# Design review: a nanobody against an Acinetobacter DUF3168 protein

The target is a DUF3168 domain-containing protein from Acinetobacter, possibly a single domain of it. The site spans two helices and neighboring loops, mixing hydrophobic and charged side chains.

Target sequence: MSYLPIYKTLKQSPAVVAILGAEPRVYEDIAPVGATVPYVVWQDLGGKSLNYVDNMPADNDDVMYQLKVYDTNAERASEVRSVVRKALELYCYILNPRISGVDPPTKQYFRGFDASWIHEA

Starting nanobody: QVQLVESGGGLVQAGGSLRLSCAASGSIGSDYVEGWYRQAPGKQRELVAAILSKGSTFYADSVKGRFTLSRDNAKNTVYLQMNSLKPEDTAVYYCNVADDDDYWGQGTQVTVSS

Modelled complex:
């Protein structure tokens, strides 16, 4: 949690706060039982070196994360994903821009992306 | 810069209806959120309804089924239709546009008499 300031960065976005609240519904790993939709869950996917440049050494390990927006409305989940991505785009490389699915027991759709955090934007 | 002007507030009997309008001027970017907040005396400002740039809407539980948010892109105006009004809906209503920055109208008073 201290290594990836996802919560802090999203809290600084007026658009995110408008949708997810002033203490935004952004959770690491798991949301509280009964969390109000829409909400965001993100998880650390671990670090990988993304440096493939021929003449440059690895500068640092990138820290990858997955972020999902959960909602009972699939289209709204996709739109909220766009708002969340925009709030983070100065601070990340997008690796997999479209993650989608449904959690059948809760009937919640999720829309998300994988990204690598950029240190010092 | 974005400037927002609300109109349509006033005094109404419980059970009545009002339509609030929010006209926006200036340039609004992409992936923005437009909506209405309200603030009653002594309470924190709360979201009432929001519409996302591609049309999806969100409503506070306290207003679902009674309030409807719509947008006229040609007039750059957002409307809040408020039906079945209750005394607890009494508040100053503020139009908001949010993206990287936060833009607010000056507010319009809605008073619902019992």
């Amino acid at each position: 949690m201290s290594y990836l300031p996802i919560y802090k960065t999203l809290k600084q976005s007026p658009a995110v706060v408008a949708i997810l609240g002033a203490e935004p519904r952004v959770y690491e790993d798991i949301a509280p039982v009964g969390a109000t939709v829409p909400y965001v869950v993100w998880q650390d996917l671990g670090g990988k070196s993304l440096n493939y440049v021929d003449n440059m050494p690895a500068d640092n390990d990138d820290v990858m994360y997955q972020l999902k927006v959960y909602d009972t409305n699939a289209e709204r989940a996709s739109e909220v994903r766009s708002v969340v991505r925009k709030a983070l785009e100065l601070y990340c490389y997008i690796l997999n821009p479209r993650i989608s699915g449904v959690d059948p027991p809760t009937k919640q759709y999720f829309r998300g992306f994988d990204a690598s955090w950029i240190h010092e934007a | 810069q974005v400037q927002l002007v609300e109109s349509g507030g006033g005094l109404v009997q419980a059970g009545g209806s009002l339509r609030l309008s929010c006209a926006a001027s200036g340039s609004i970017g992409s992936d923005y959120v437009e909506g209405w907040y309200r603030q009653a005396p002594g309470k924190q400002r709360e979201l009432v309804a929001a519409i996302l740039s591609k049309g999806s809407t969100f409503y506070a539980d306290s207003v679902k089924g009674r309030f409807t948010l719509s947008r006229d892109n040609a007039k750059n105006t957002v409307y809040l239709q408020m039906n079945s009004l209750k005394p607890e809906d009494t508040a100053v209503y503020y139009c908001n546009v949010a993206d990287d920055d936060d833009y607010w109208g000056q507010g319009t008073q809605v008073t619902v008499s019992s």

All structures and outcomes are computed, and none has been checked by experiment. Numbering is sequential along each chain, not by an antibody scheme. Replacements are always in the binder, and each design is built on and compared with the reference, the best design so far.

## 1. Ser56Arg

Ser56, in CDR2, lies against target Arg76 and hydrogen-bonds to target Glu79 through both backbone and side chain. With arginine, the modelled interface deteriorates sharply. No reliable pose emerges; despite its complementary charge, arginine may be too long to replace serine's close bond to the glutamate.

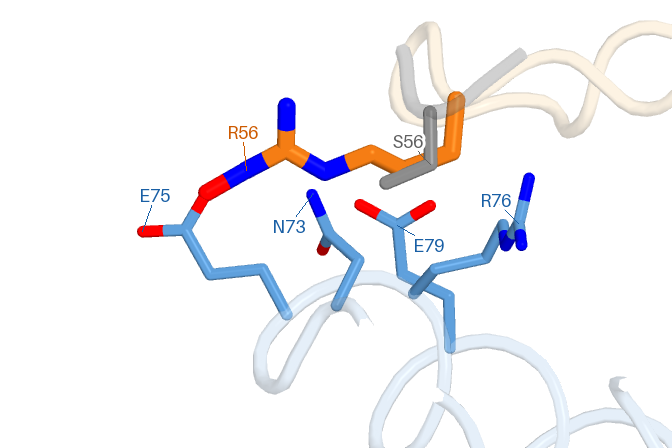
Ser56Arg near target Asn73, Glu75, Arg76 and Glu79, with the old side chain gray, the new orange and target residues blue. In every panel, a dashed line is a polar contact in that particular model; the text goes by what most predictions agree on, which may be fewer bonds.

## 2. Asp31Ile and Lys54Gly

Asp31 in CDR1 touches target Lys86, while Lys54 in CDR2 rests on target Glu79 and bonds to it through the backbone. The calculation favors the pair, which becomes the reference.

Ile31 covers target Ser82, Val83 and Lys86, plausibly supplying useful hydrophobic surface. Gly54 keeps the backbone bond and binder Gly55 adds another to the same glutamate, perhaps because the loop turns more easily. Target Lys86 trades a bond with binder Ser30 for a salt bridge with binder Asp100. Neither replacement can be credited alone.

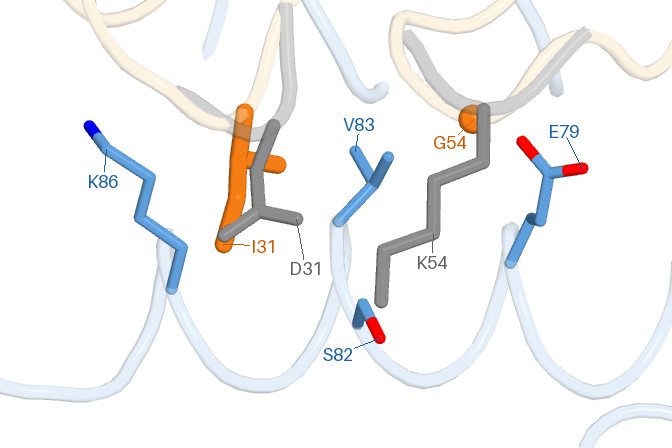
Asp31Ile and Lys54Gly with target Glu79, Ser82, Val83 and Lys86.

## 3. Ser56Lys and Asp99Ile

Ser56 bonds to target Glu79, and Asp99 in CDR3 pairs backbone to backbone with target Ala15. By the model, this design is far less likely to bind. Its placement is uncertain; losing serine's hydroxyl may matter, but so may the CDR3 change.

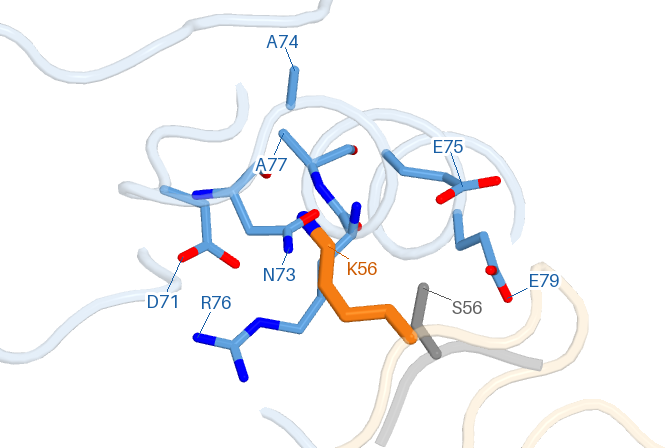
Ser56Lys overlaid on the reference pose near target Glu75, Arg76 and Glu79.

## 4. Ser56Arg

Arginine again replaces the serine bonded to target Glu79, now with binder Ile31 and Gly54 present. The calculation strongly disfavors it. No dependable pose results, suggesting that those earlier replacements do not make room for arginine.

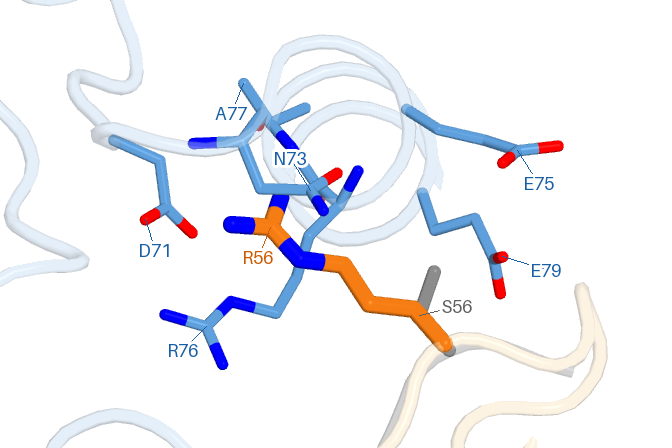
Ser56Arg overlaid on the reference pose near target Glu75, Arg76 and Glu79.

## 5. Ser56Leu

A nonpolar side chain replaces the serine beside target Arg76 and Glu79. The modelled interface deteriorates greatly. Leu56 touches both, plus target Glu75, but serine's hydrogen bonds disappear, as do those from binder Gly54 and Gly55. Added packing apparently cannot repay the loss of this network.

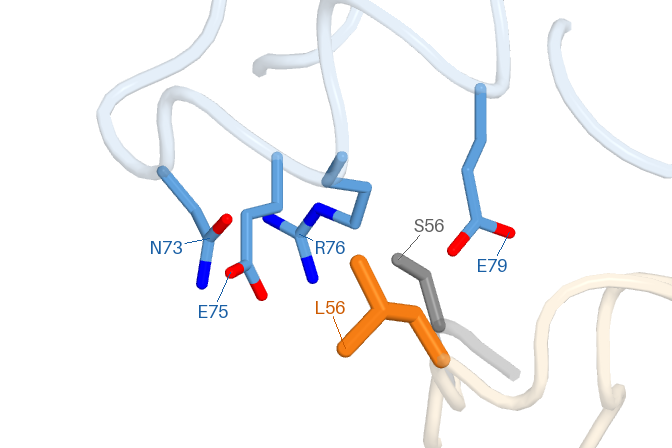
Ser56Leu with target Asn73, Glu75, Arg76 and Glu79.

## 6. Val33Ile and Ser56Lys

Val33 in CDR1 sits on target Ala15, Ala18 and Ile19, while Ser56 holds target Glu79. The pair is heavily disfavored by the calculation and cannot be placed reliably. Lysine is the likelier cause, given the earlier designs, leaving the effect of Ile33 unknown.

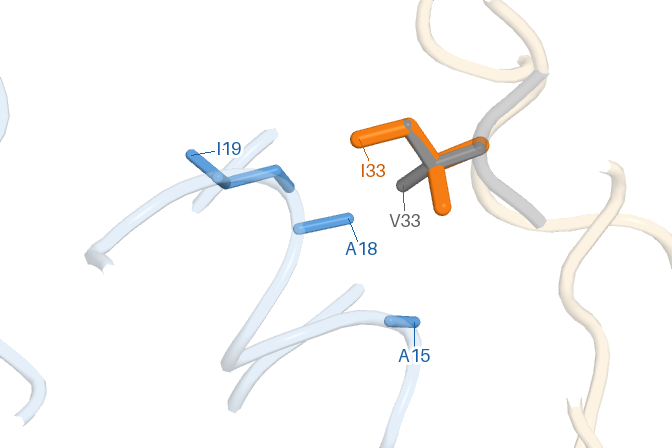
Val33Ile overlaid on the reference pose near target Ala15, Ala18 and Ile19.

## 7. Gly54Leu and Ser56Thr

Both original residues hydrogen-bond to target Glu79. The model rates this design less likely to bind. The bonds survive, Leu54 leans on that glutamate, and Thr56 touches target Glu75, Arg76 and Glu79. Keeping a hydroxyl may limit the damage, while extra bulk at either position may strain the loop.

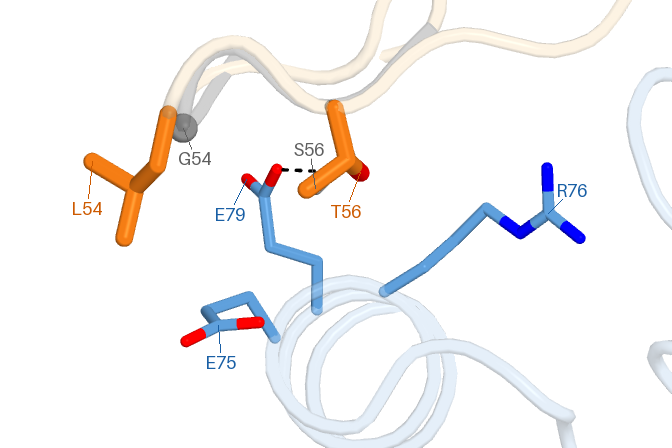
Gly54Leu and Ser56Thr with target Glu75, Arg76 and Glu79.

## 8. Leu52Trp and Ser56Gln

Leu52 in CDR2 contacts target Ile19 and Glu79, the glutamate that Ser56 also holds. The modelled interface deteriorates severely, leaving no trustworthy pose. Enlarging both side chains probably crowds CDR2 against the target.

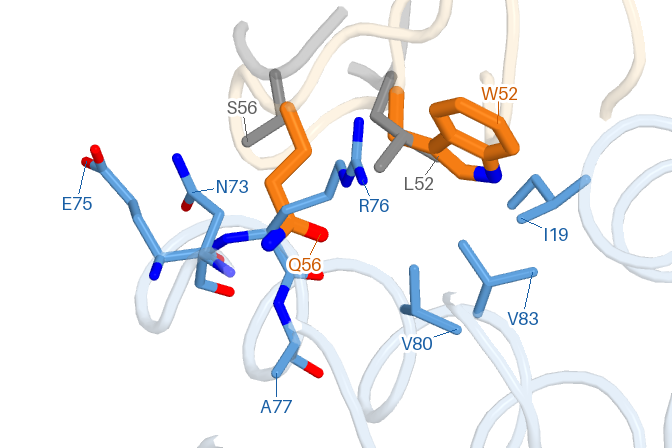
Leu52Trp and Ser56Gln overlaid on the reference pose near target Ile19, Arg76 and Val80.

## 9. Ser53Arg and Asp100Gly

Ser53 in CDR2 only grazes target Glu79, whereas Asp100 in CDR3 forms the salt bridge with target Lys86. Binding becomes much less likely, by the model. The pose is unresolved; glycine cannot keep the bridge, though arginine's bulk could also contribute.

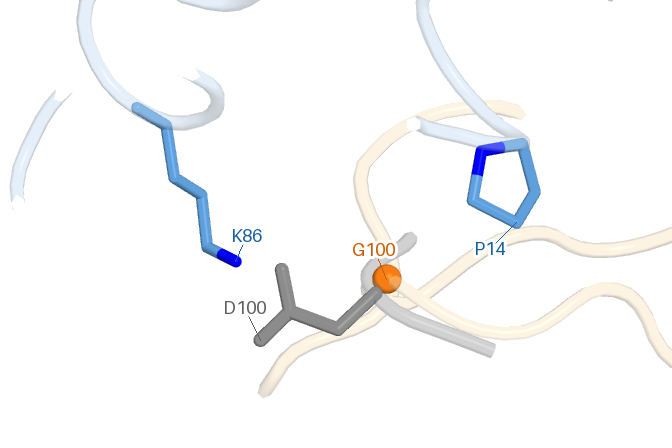
Asp100Gly overlaid on the reference pose near target Pro14 and Lys86.

## 10. Leu52Met and Ser56Glu

Leu52 lies against target Ile19 and Glu79, and Ser56 bonds to the latter. The calculation disfavors this design by a wide margin and yields no convincing pose. Repulsion between binder Glu56 and target Glu79 is plausible, while methionine's share cannot be separated.

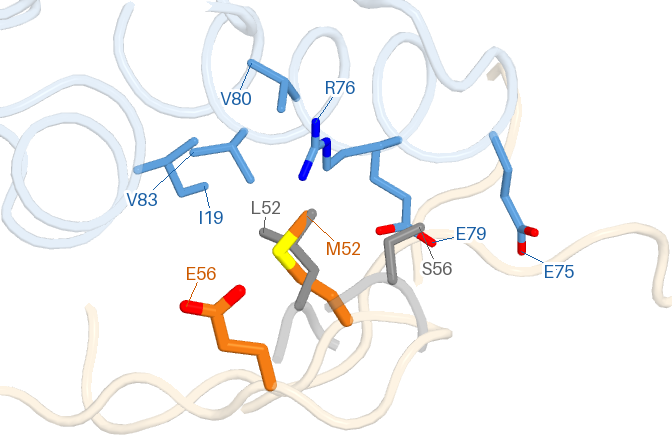
Leu52Met and Ser56Glu with target Ile19, Arg76, Glu79 and Val80.

## 11. Ser53Tyr and Asp102Ser

Ser53 scarcely reaches target Glu79, and Asp102 in CDR3 rests on target Pro14. The modelled interface improves, and both replacements enter the reference.

Tyr53 lies across target Glu79 and Ser82 and hydrogen-bonds to the latter, while Ser102 keeps the proline contact. Binder Gly55 loses its bond to target Glu79, and binder Phe58 leaves target Ile19 and Arg76. Tyrosine's reach may outweigh these losses, but removing a CDR3 charge could also help.

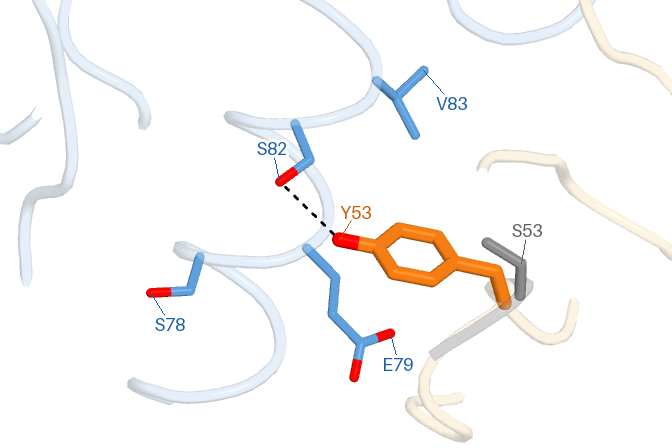
Ser53Tyr with target Ser78, Glu79, Ser82 and Val83.

## 12. Phe58His

Phe58, at the end of CDR2, now rests on target Pro38. Histidine is favored by the calculation and is carried forward. His58 contacts target Ile19 instead, while binder Val33 leaves that residue and binder Ala98 leaves target Ala15. A smaller, more polar ring may suit this spot, although the contacts do not clearly explain the gain.

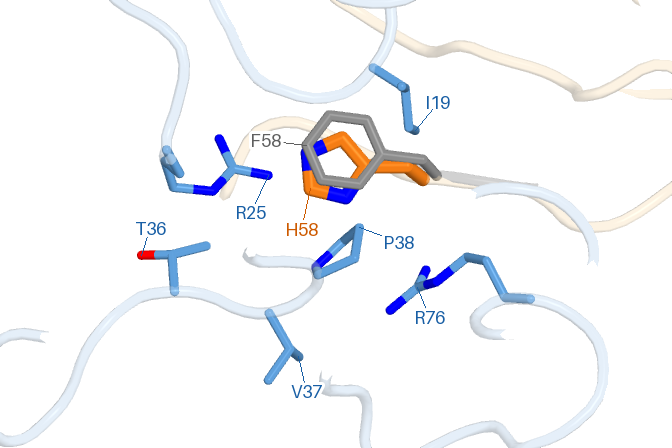
Phe58His with target Ile19, Arg25, Pro38 and Arg76.

## 13. His58Tyr

Tyrosine replaces the histidine touching target Ile19. The modelled interface is about as good as before, so the reference keeps His58. Tyr58 reaches both target Ile19 and Pro38, suggesting that either ring with a polar group serves here.

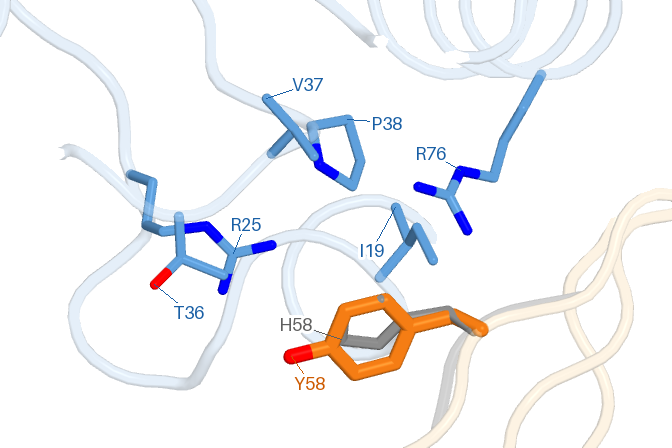
His58Tyr with target Ile19, Arg25, Pro38 and Arg76.

## 14. Gly54Asn and Asp100Val

Gly54 bonds through its backbone to target Glu79, and Asp100 pairs with target Lys86. The model finds this design far less likely to bind and settles on no reliable pose. Lost charge pairing, reduced loop flexibility or both could be responsible.

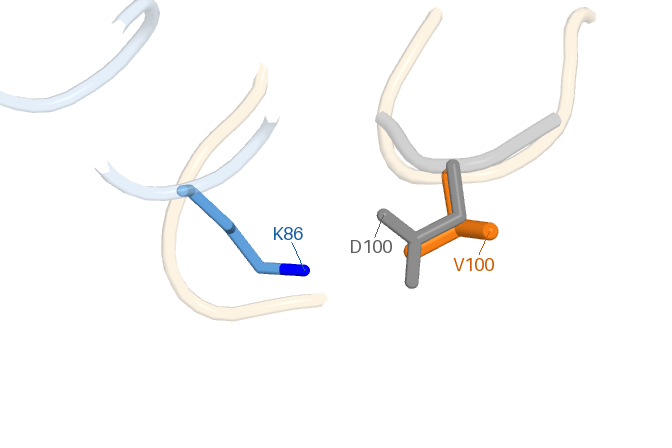
Asp100Val overlaid on the reference pose near target Lys86.

## 15. Leu52Tyr and Asp101Ile

Leu52 now nestles among target Ile19, Glu79 and Val80, while Asp101 in CDR3 brushes target Pro14. The modelled interface deteriorates sharply. Tyr52 adds target Arg76 and Ile101 stays peripheral, but the pose shifts. Binder Val33 loses target Ala15, binder His58 loses target Ile19, and the Asp100 salt bridge breaks. The larger ring may lever the nanobody out of position.

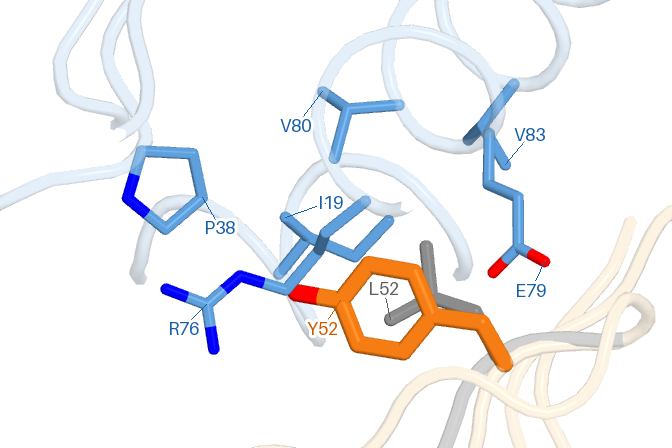
Leu52Tyr with target Ile19, Arg76, Glu79 and Val80.

## 16. Tyr53Thr and His58Phe

Tyr53 engages target Glu79 and Ser82, and His58 touches target Ile19. The calculation disfavors this combination. Thr53 hardly meets the target, and binder Leu52 loses target Val80. Phe58 contacts target Ile19, Pro38, Arg76 and Val80, and binder Val33 regains target Ile19. The lost tyrosine contacts probably matter, though design 12 suggests phenylalanine also has a cost.

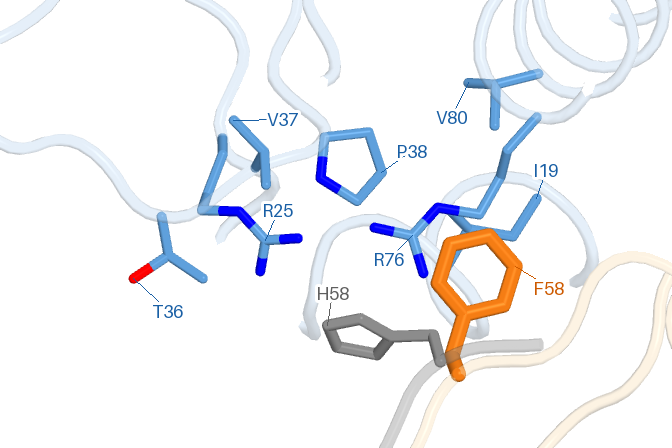
His58Phe with target Ile19, Pro38, Arg76 and Val80.

## 17. Leu52Trp and Ser56His

Rings replace the leucine beside target Ile19 and Val80 and the serine bonded to target Glu79. By the model, binding is far less likely. No credible pose is found, consistent with limited space at both positions.

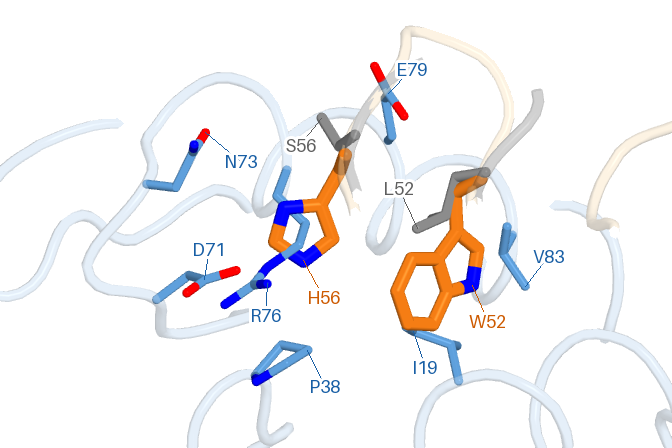
Leu52Trp and Ser56His overlaid on the reference pose near target Ile19, Arg76 and Glu79.

## 18. Leu52Ala and Thr57Ile

Leu52 contacts target Ile19, Glu79 and Val80, while Thr57 in CDR2 bonds through its backbone to target Arg76. This design is strongly disfavored by the calculation.

Ile57 keeps that bond, but Ala52 retains almost no contact, and binder Asp99 loses its bond to target Ala15. Binder Val33 gains target Ile19, and binder His58 gains target Pro38 and Arg76. Alanine probably leaves a gap these contacts cannot offset, although Ile57 may contribute.

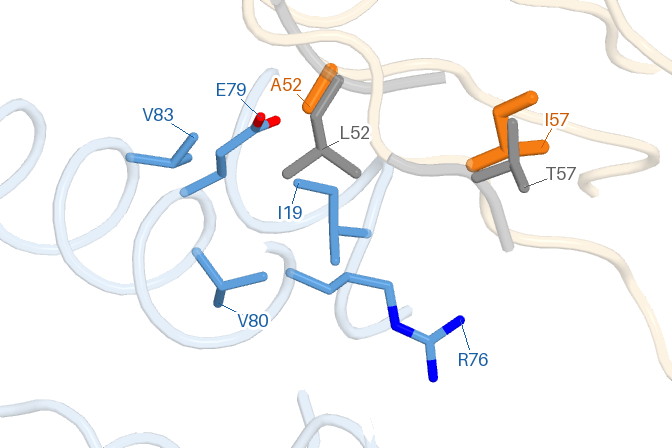
Leu52Ala and Thr57Ile with target Ile19, Arg76, Glu79 and Val80.

## What the predictions favor

Design 12 is the best overall, carrying Asp31Ile, Ser53Tyr, Lys54Gly, Phe58His and Asp102Ser. Its interface is confidently modelled and greatly improved over the start.

Final sequence: QVQLVESGGGLVQAGGSLRLSCAASGSIGSIYVEGWYRQAPGKQRELVAAILYGGSTHYADSVKGRFTLSRDNAKNTVYLQMNSLKPEDTAVYYCNVADDDSYWGQGTQVTVSS

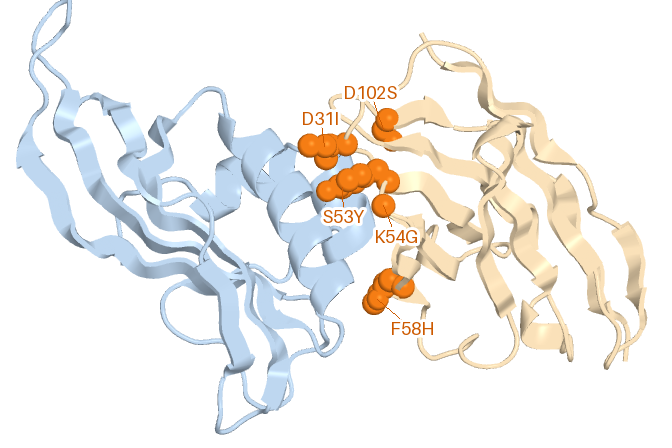
The final complex, with the target pale blue, the binder pale orange and side chains that differ from the start as orange spheres.

The predictions favor a CDR2 that holds target Glu79 through binder Gly54 and Ser56, with the Thr57 backbone bonded to target Arg76. Around it, they favor medium hydrophobic side chains: binder Leu52 against target Ile19 and Val80, Val33 against target Ala15 and Ala18, and Ile31 against target Val83. Binder Tyr53 reaches target Ser82, and position 58 suits histidine or tyrosine. In CDR3, the Asp99 backbone holds target Ala15, acidic Asp100 pairs with target Lys86, and small Ala98 and Ser102 rest on target Pro14.

Only binder positions 56 and 58 are varied alone, so the other preferences are less certain. The calculations argue against enlarging or charging Ser56, making position 52 aromatic or tiny, removing the charge at 100, or adding packing at the expense of the hydrogen bonds to target Glu79.